# A nanobody against a helical face of Gillisia ribonuclease Z

The starting design is a 122-residue nanobody that lies along a helix near the C-terminus of its target, a ribonuclease Z sequence from Gillisia that may represent a single domain.

Target: MKITRKEEFIVLKDNKNNLVDFAERITENYSDYRNDNVIVDLLNYENFDIKDALLFLEISNIHRAEKKSFVIVNSNISIDVIPDELIVVPSLLEAGDIIKMEDLERELGF

Starting nanobody: DVQLVESGGGSVQAGGSLRLSCAASGRTFDIELMAWFRQAPGKEREFVVAILTRSGYTSYADSVKGRFTISVDNAKDTVYLQMNSLKPEDTAVYYCAANLRDTPSSIENFYWGLGTQVTVSS

In silico complex, binder last:
């Protein structure tokens, strides 16, 4: 798993081409980024579908309950099939934008 | 550094409209979020609206939804606040704010204008 740290968030990317193991390692290592806004970069997965997205739903819900952002980046899935609780956007730029607004909204009490 | 200059404030009767402008200068390419806040006498500064300048995504305070509209002109590095159906409780100094890329969107990291007065009389 590759970790890239930015001022506003961290980016987690799988380098082993095993999505289930990647999702499990994110959960197992959660204490390391519990206080960070998280982007999960899945742009390398061309056959990403709802079953794959749901691997992240539980850890996403846990992280959002801790008042942090959790955003999946993939350009190959229709947003229409994704649960409202899970945020999937097609680019890292859009993920960064969402986190910026969510951080502001959290500071303001929304 | 970024400098922000508000304009367009003034006095109107209830039910009227005003359009505020905020012109940015300096490191304007780095601006990712612009916002309006307001402060009435004796009250804390309160959020009005924010816009992500690249995508156009907005977030409004409940008290102004449906009456206020924010927009951005990136060619002029200017954000606008169209205020319709104004009420006496909208009376405040209105402040423009900006937040830069690679900077947390916390109020402590915002650049602020000096403000423009809006007065709404009955």

All the structures and outcomes here are computed predictions, with no experimental test behind them. Numbering runs sequentially along each chain and follows no antibody scheme.

The nanobody's CDR2 covers target L93, D97 and M101. From CDR1, E32 forms a salt bridge with target K100, and L33 rests against target K100, M101 and L104. CDR3 hydrogen-bonds to target K100, L104 and E107 and passes an acidic loop carrying E7 and E8. Framework residues F37 and F47 meet target L108.

Each variant is built on and compared with the template, the best design so far, which is replaced only by a predicted improvement.

## CDR2 and its neighbours along the helix

The S59Y mutation in CDR2 seems to hurt predicted binding. The serine touches target M101 and hydrogen-bonds to target E105. Tyrosine lies against both and reaches target F110, but gives up the hydrogen bond, so a short polar side chain may suit this spot better than a ring.

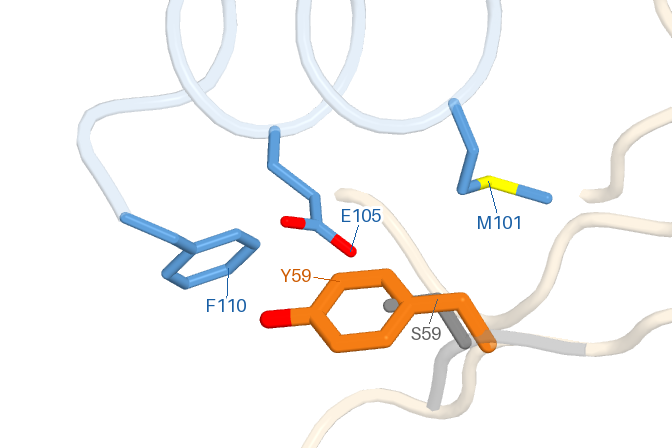
S59Y beside target M101, E105 and F110, with the old side chain in gray, the new one in orange and target residues in blue. In every panel, a dashed line is a polar contact in that particular model; the text goes by what most predictions agree on, which may be fewer bonds.

Introduced into the template, the CDR2 set I51K, L52Y, Y57M and T58Y produces a predicted loss in binding. Y52 keeps the leucine's partners, target D97, K100 and M101, while M57 leaves M101 for target E94, D97 and I98. Positions 51 and 58 lose their faint contact with M101, and binder E32 and L33 no longer rest against target K100. Thinner coverage of K100 and M101 could be the cost, though no single mutation can be blamed.

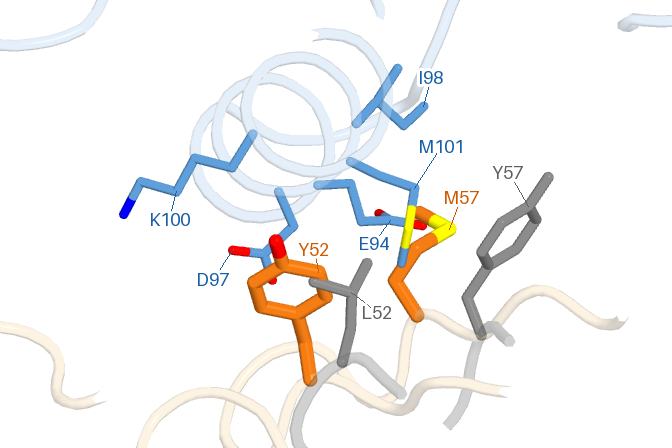
L52Y and Y57M with target E94, D97, I98, K100 and M101.

Where R54G and S59A in CDR2 are made with D102E and S106T in CDR3, predicted affinity falls steeply. The complex cannot be placed reliably, so the new contacts are unknown. Glycine removes the side chain that met target L93, and alanine the hydroxyl that bonded to target E105, either of which might contribute.

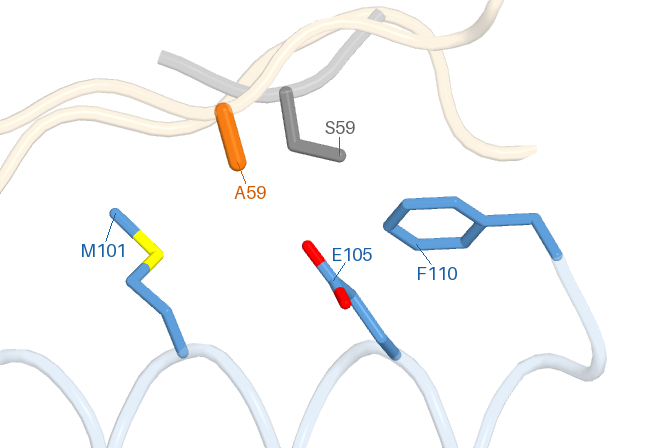
S59A with target M101, E105 and F110.

## CDR3 between the helix and the acidic loop

S105K in CDR3 is probably indistinguishable from the template in predicted affinity, and is not kept. The serine sits against target K100 and hydrogen-bonds to the backbone of target K100 and L104. Lysine only brushes these and the acidic E8, D103 and E107. Either the serine's bonds are dispensable or the positive charge makes up for them.

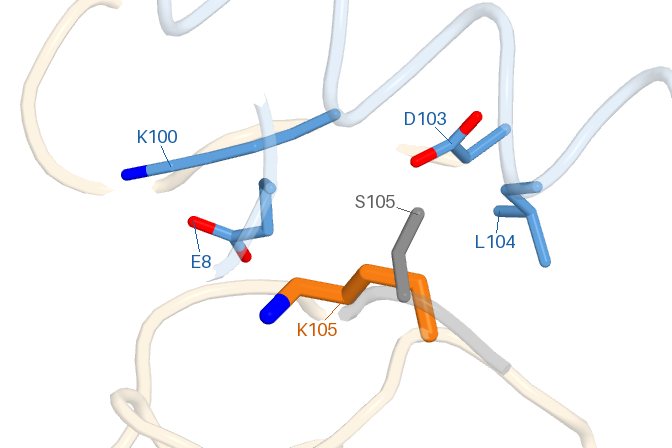
S105K among target E8, K100, D103 and L104.

Introduced into the binder, R54N in CDR2 with D102E, P104I and S106E in CDR3 gives a compromised predicted affinity. I104 presses against target E7 and E8, which the proline only grazed, and E102 lightly meets E7. However, N54 lets go of target L93, and E106 lies against target E107 without the serine's hydrogen bond. Those losses, with one acid placed beside another, may outweigh the added loop contact.

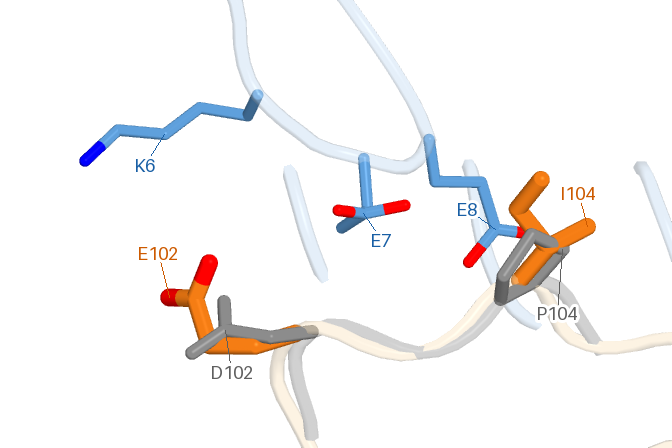
P104I and D102E beside target K6, E7 and E8.

After S105E, the binder is expected to lose affinity relative to the template. Glutamate gives up the serine's bonds to the target backbone and brings a negative charge close to target E8. Since lysine also loses those bonds and is tolerated, repulsion is the likelier explanation.

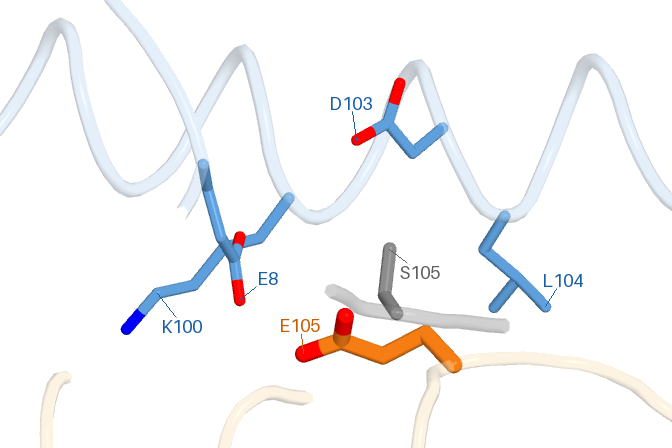
S105E among target E8, K100, D103 and L104.

The F110W mutation in the nanobody's CDR3 seems to hurt badly in the prediction. Both rings rest on target L104, but with tryptophan, binder S105 loses its bonds to the target backbone and binder L52 loses target K100. The larger ring may not fit without displacing the rest of the interface.

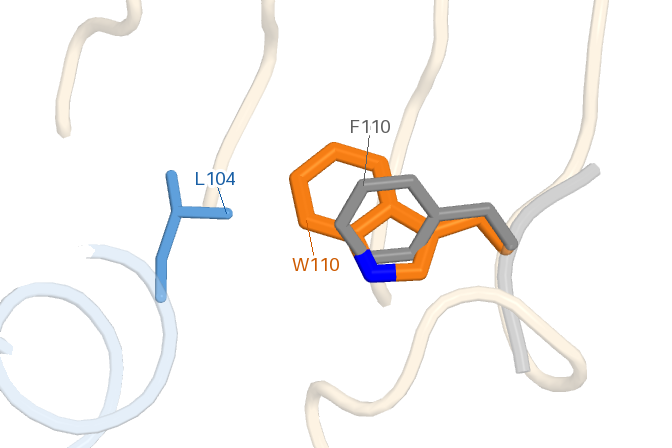
Binder F110W against target L104.

## CDR2 around target D97 and M101

Introduced into the template, T58F in CDR2 produces no net change in predicted binding and is left behind. Threonine and phenylalanine both just graze target M101, suggesting that this side chain has little part in the interface.

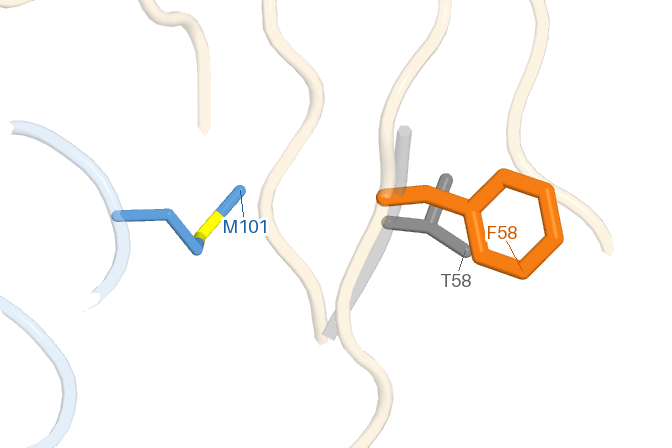
T58F near target M101.

Where L52M is made in CDR2, predicted affinity climbs, and this variant becomes the template. Methionine meets the same target residues as leucine, D97, K100 and M101. Elsewhere, binder D102 no longer sits close to the like charge of target E8, although binder L33 loses target K100 and binder S105 its bond to target L104. The contacts do not clearly explain the gain, but a flexible, unbranched chain may settle better against the helix.

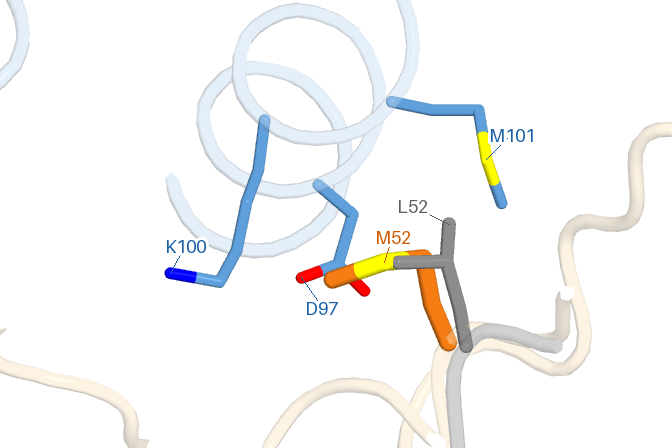
L52M against target D97, K100 and M101.

S55N in CDR2 is predicted to bind more loosely than the new template. Serine and asparagine both hydrogen-bond to target D97, and binder L33 even regains target K100. The contacts leave this loss unexplained.

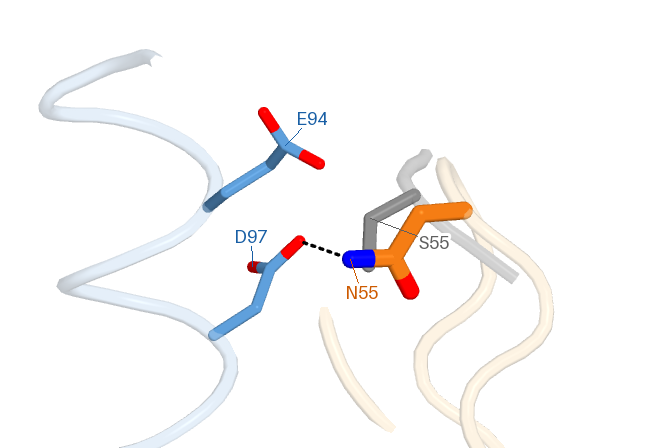
S55N near target E94 and D97.

Introduced into the binder, S55K and T58M in CDR2 with P104Y and S105H in CDR3 give a severely compromised predicted affinity. No dependable binding arrangement emerges. The mutations replace the serine bonded to target D97 and the serine bonded to target E8 and K100. Added bulk in both loops might obstruct docking, but the cause cannot be assigned.

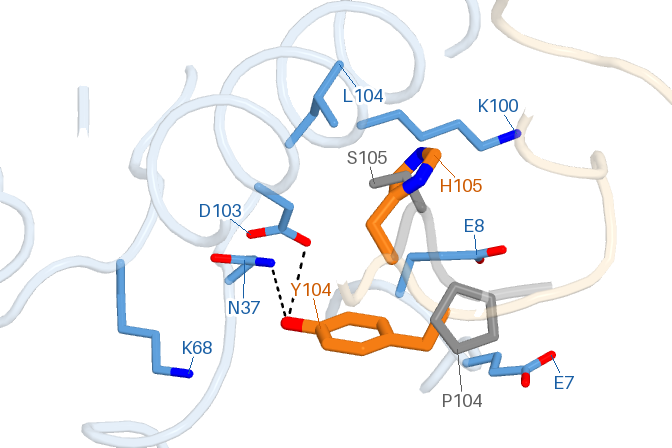
S105H and P104Y with surrounding target residues, including E7, E8, K100, D103 and L104.

After E32Y in CDR1 and A50I, I51F and S55N in CDR2, the binder is expected to show a large loss in affinity. Y32 still meets target K100 and I50 still meets target M101, but F51 has no lasting contact and N55 no longer bonds to target D97. Binder R54 and R101 gain salt bridges to D97, while binder M52 loses K100 and binder S59 loses M101. The new charge pairs apparently cannot rescue a disturbed fit.

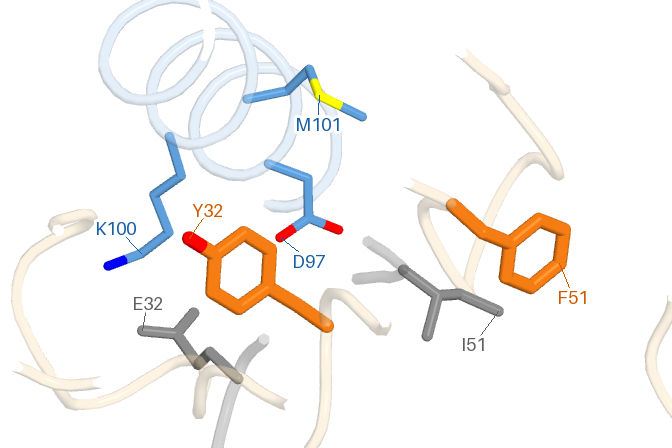
E32Y and I51F with target D97, K100 and M101.

## The helical face from target L93 to L108

The combination of R54M, T58L and S59Y in CDR2 with S105Y in CDR3 seems to hurt predicted binding greatly. M54 loses target L93, and L58 makes no stable contact. Y59 again reaches target F110 without bonding to target E105, and Y105 keeps target K100 but none of the serine's hydrogen bonds. S59Y is unfavorable alone, so it probably accounts for part of the loss.

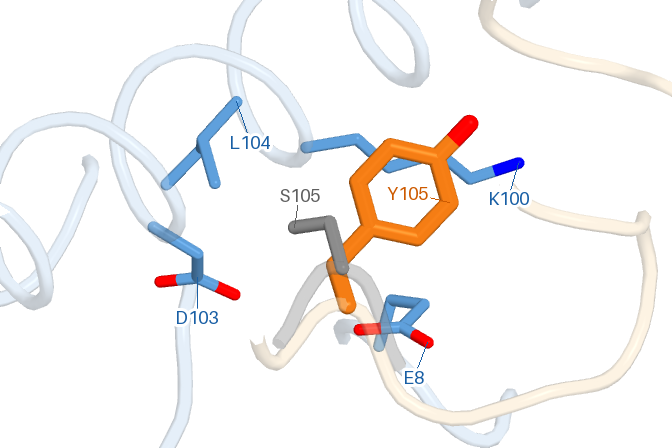
S105Y among target E8, K100, D103 and L104.

Introduced into the template, S55T in CDR2 with S105P, S106Y and I107L in CDR3 produces a predicted gain in binding, and all four are carried forward. T55 keeps the hydrogen bond to target D97 and adds contact with target L93. P105 nestles against target K100, D103 and L104, Y106 lies along target E107, and L107 retains target L108. The old hydrogen bonds from these CDR3 positions disappear, so closer shape matching seems to more than repay them, though the credit belongs to the set.

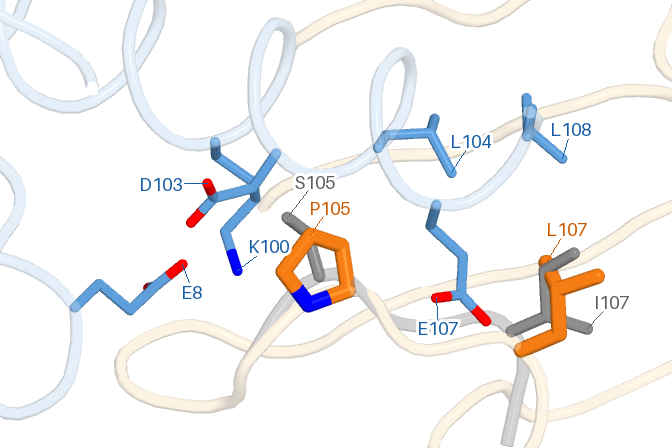
S105P and I107L with target E8, K100, D103, L104, E107 and L108.

Where M52Y is made in CDR2, predicted affinity drops sharply. Tyrosine keeps target D97 and M101 but loses K100, and binder L33 loses both K100 and M101. The earlier variant with tyrosine here also fared poorly, and this isolated change suggests that a rigid ring crowds the site.

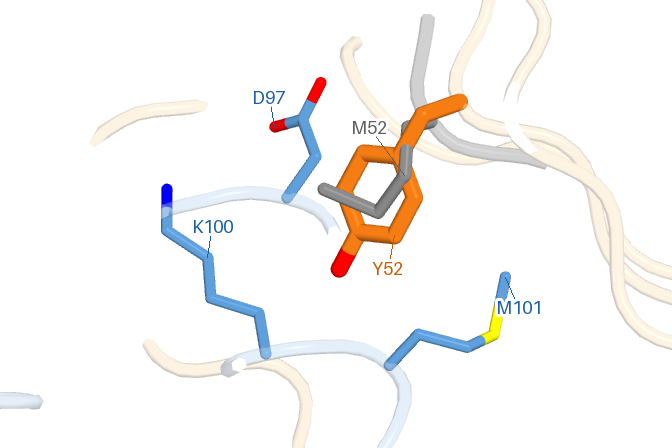
M52Y against target D97, K100 and M101.

L33I in CDR1, S59R in CDR2, and Y106N and L107I in CDR3 are together predicted to bind far more loosely than the template. R59 forms a salt bridge with target E105, but I33 loses target M101 and L104. N106 scarcely reaches target E107, and I107 trades target L108 for contact and a backbone bond with E107. Again, polar gains appear unable to replace hydrophobic contact.

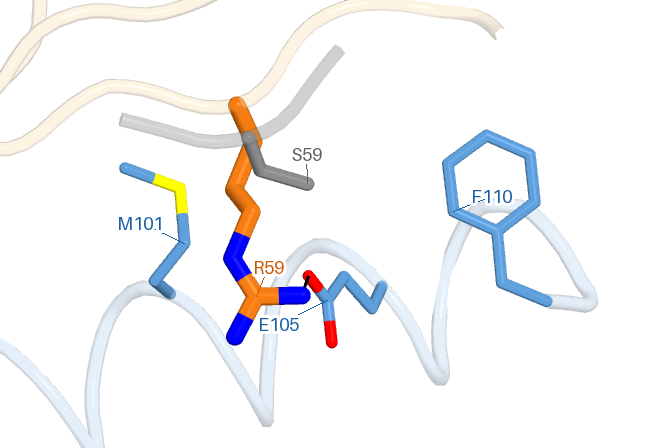
S59R with target M101, E105 and F110.

Introduced into the binder, R54V in CDR2 with D102R, P104R and Y106R in CDR3 gives a lower predicted affinity. V54 only skims target L93. R102 and R104 hardly engage the acidic loop, R106 lies against target E107, and none forms a salt bridge. Binder N99 and L100 also lose their hydrogen bonds to target K100, so the added charge may unsettle CDR3 for little return.

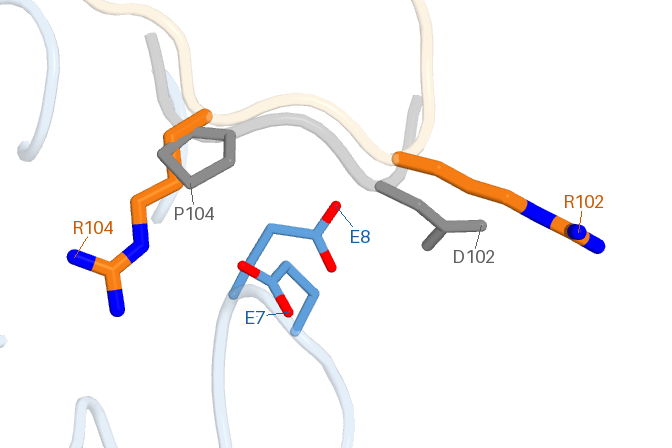
P104R and D102R near target E7 and E8.

After T55V in CDR2 and Y106L, L107N and F110L in CDR3, the binder is expected to lose much of its affinity, and its position on the target becomes uncertain. Valine lacks the hydroxyl that bonded to target D97, while the other mutations replace side chains covering target E107, L108 and L104. Any of these losses could matter.

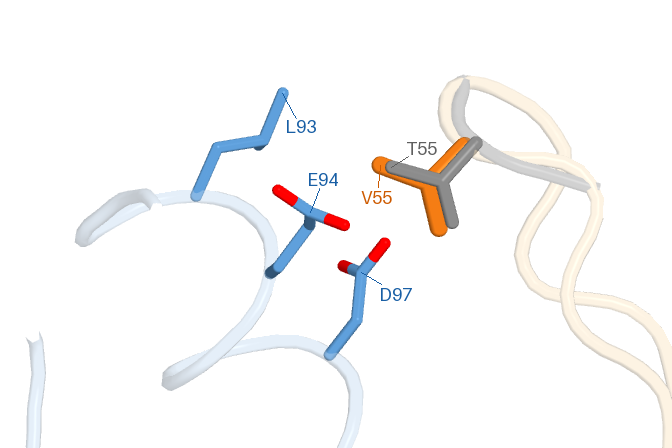
T55V near target L93, E94 and D97, with the variant laid onto the earlier design's pose.

## What this target wants

The best design carries L52M, S55T, S105P, S106Y and I107L. It is predicted to bind far better than the start, with a confidently modelled interface.

Final nanobody: DVQLVESGGGSVQAGGSLRLSCAASGRTFDIELMAWFRQAPGKEREFVVAIMTRTGYTSYADSVKGRFTISVDNAKDTVYLQMNSLKPEDTAVYYCAANLRDTPPYLENFYWGLGTQVTVSS

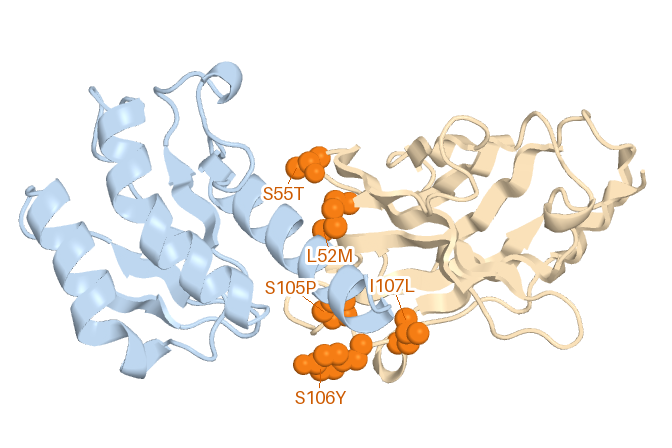
The final complex, with the target in pale blue, the binder in pale orange and side chains that differ from the start as orange spheres.

The predictions favor a close, largely hydrophobic fit over target M101, L104, L108 and the stem of K100. On the binder, that means methionine at 52 and phenylalanine at 110, both supported by single mutations, alongside the retained L33, F37, F47, A50 and Y57. In CDR3, P105, Y106 and L107 are favored as a group that arrived with T55.

Around this core, the predictions favor small hydroxyl side chains on the binder, T55 for target D97 and S59 for target E105. Target K100 is held by binder E32 and by hydrogen bonds from binder N99, L100 and T103. Binder R54 looks worth keeping against target L93, although it is never changed alone, while position 58 seems to matter little.

The predictions disfavor tyrosine at binder positions 52 and 59, tryptophan at 110, asparagine at 55, and glutamate at 105 near target E8. Although the target surface is acidic, no variant that adds positive charge or new salt bridges improves predicted binding.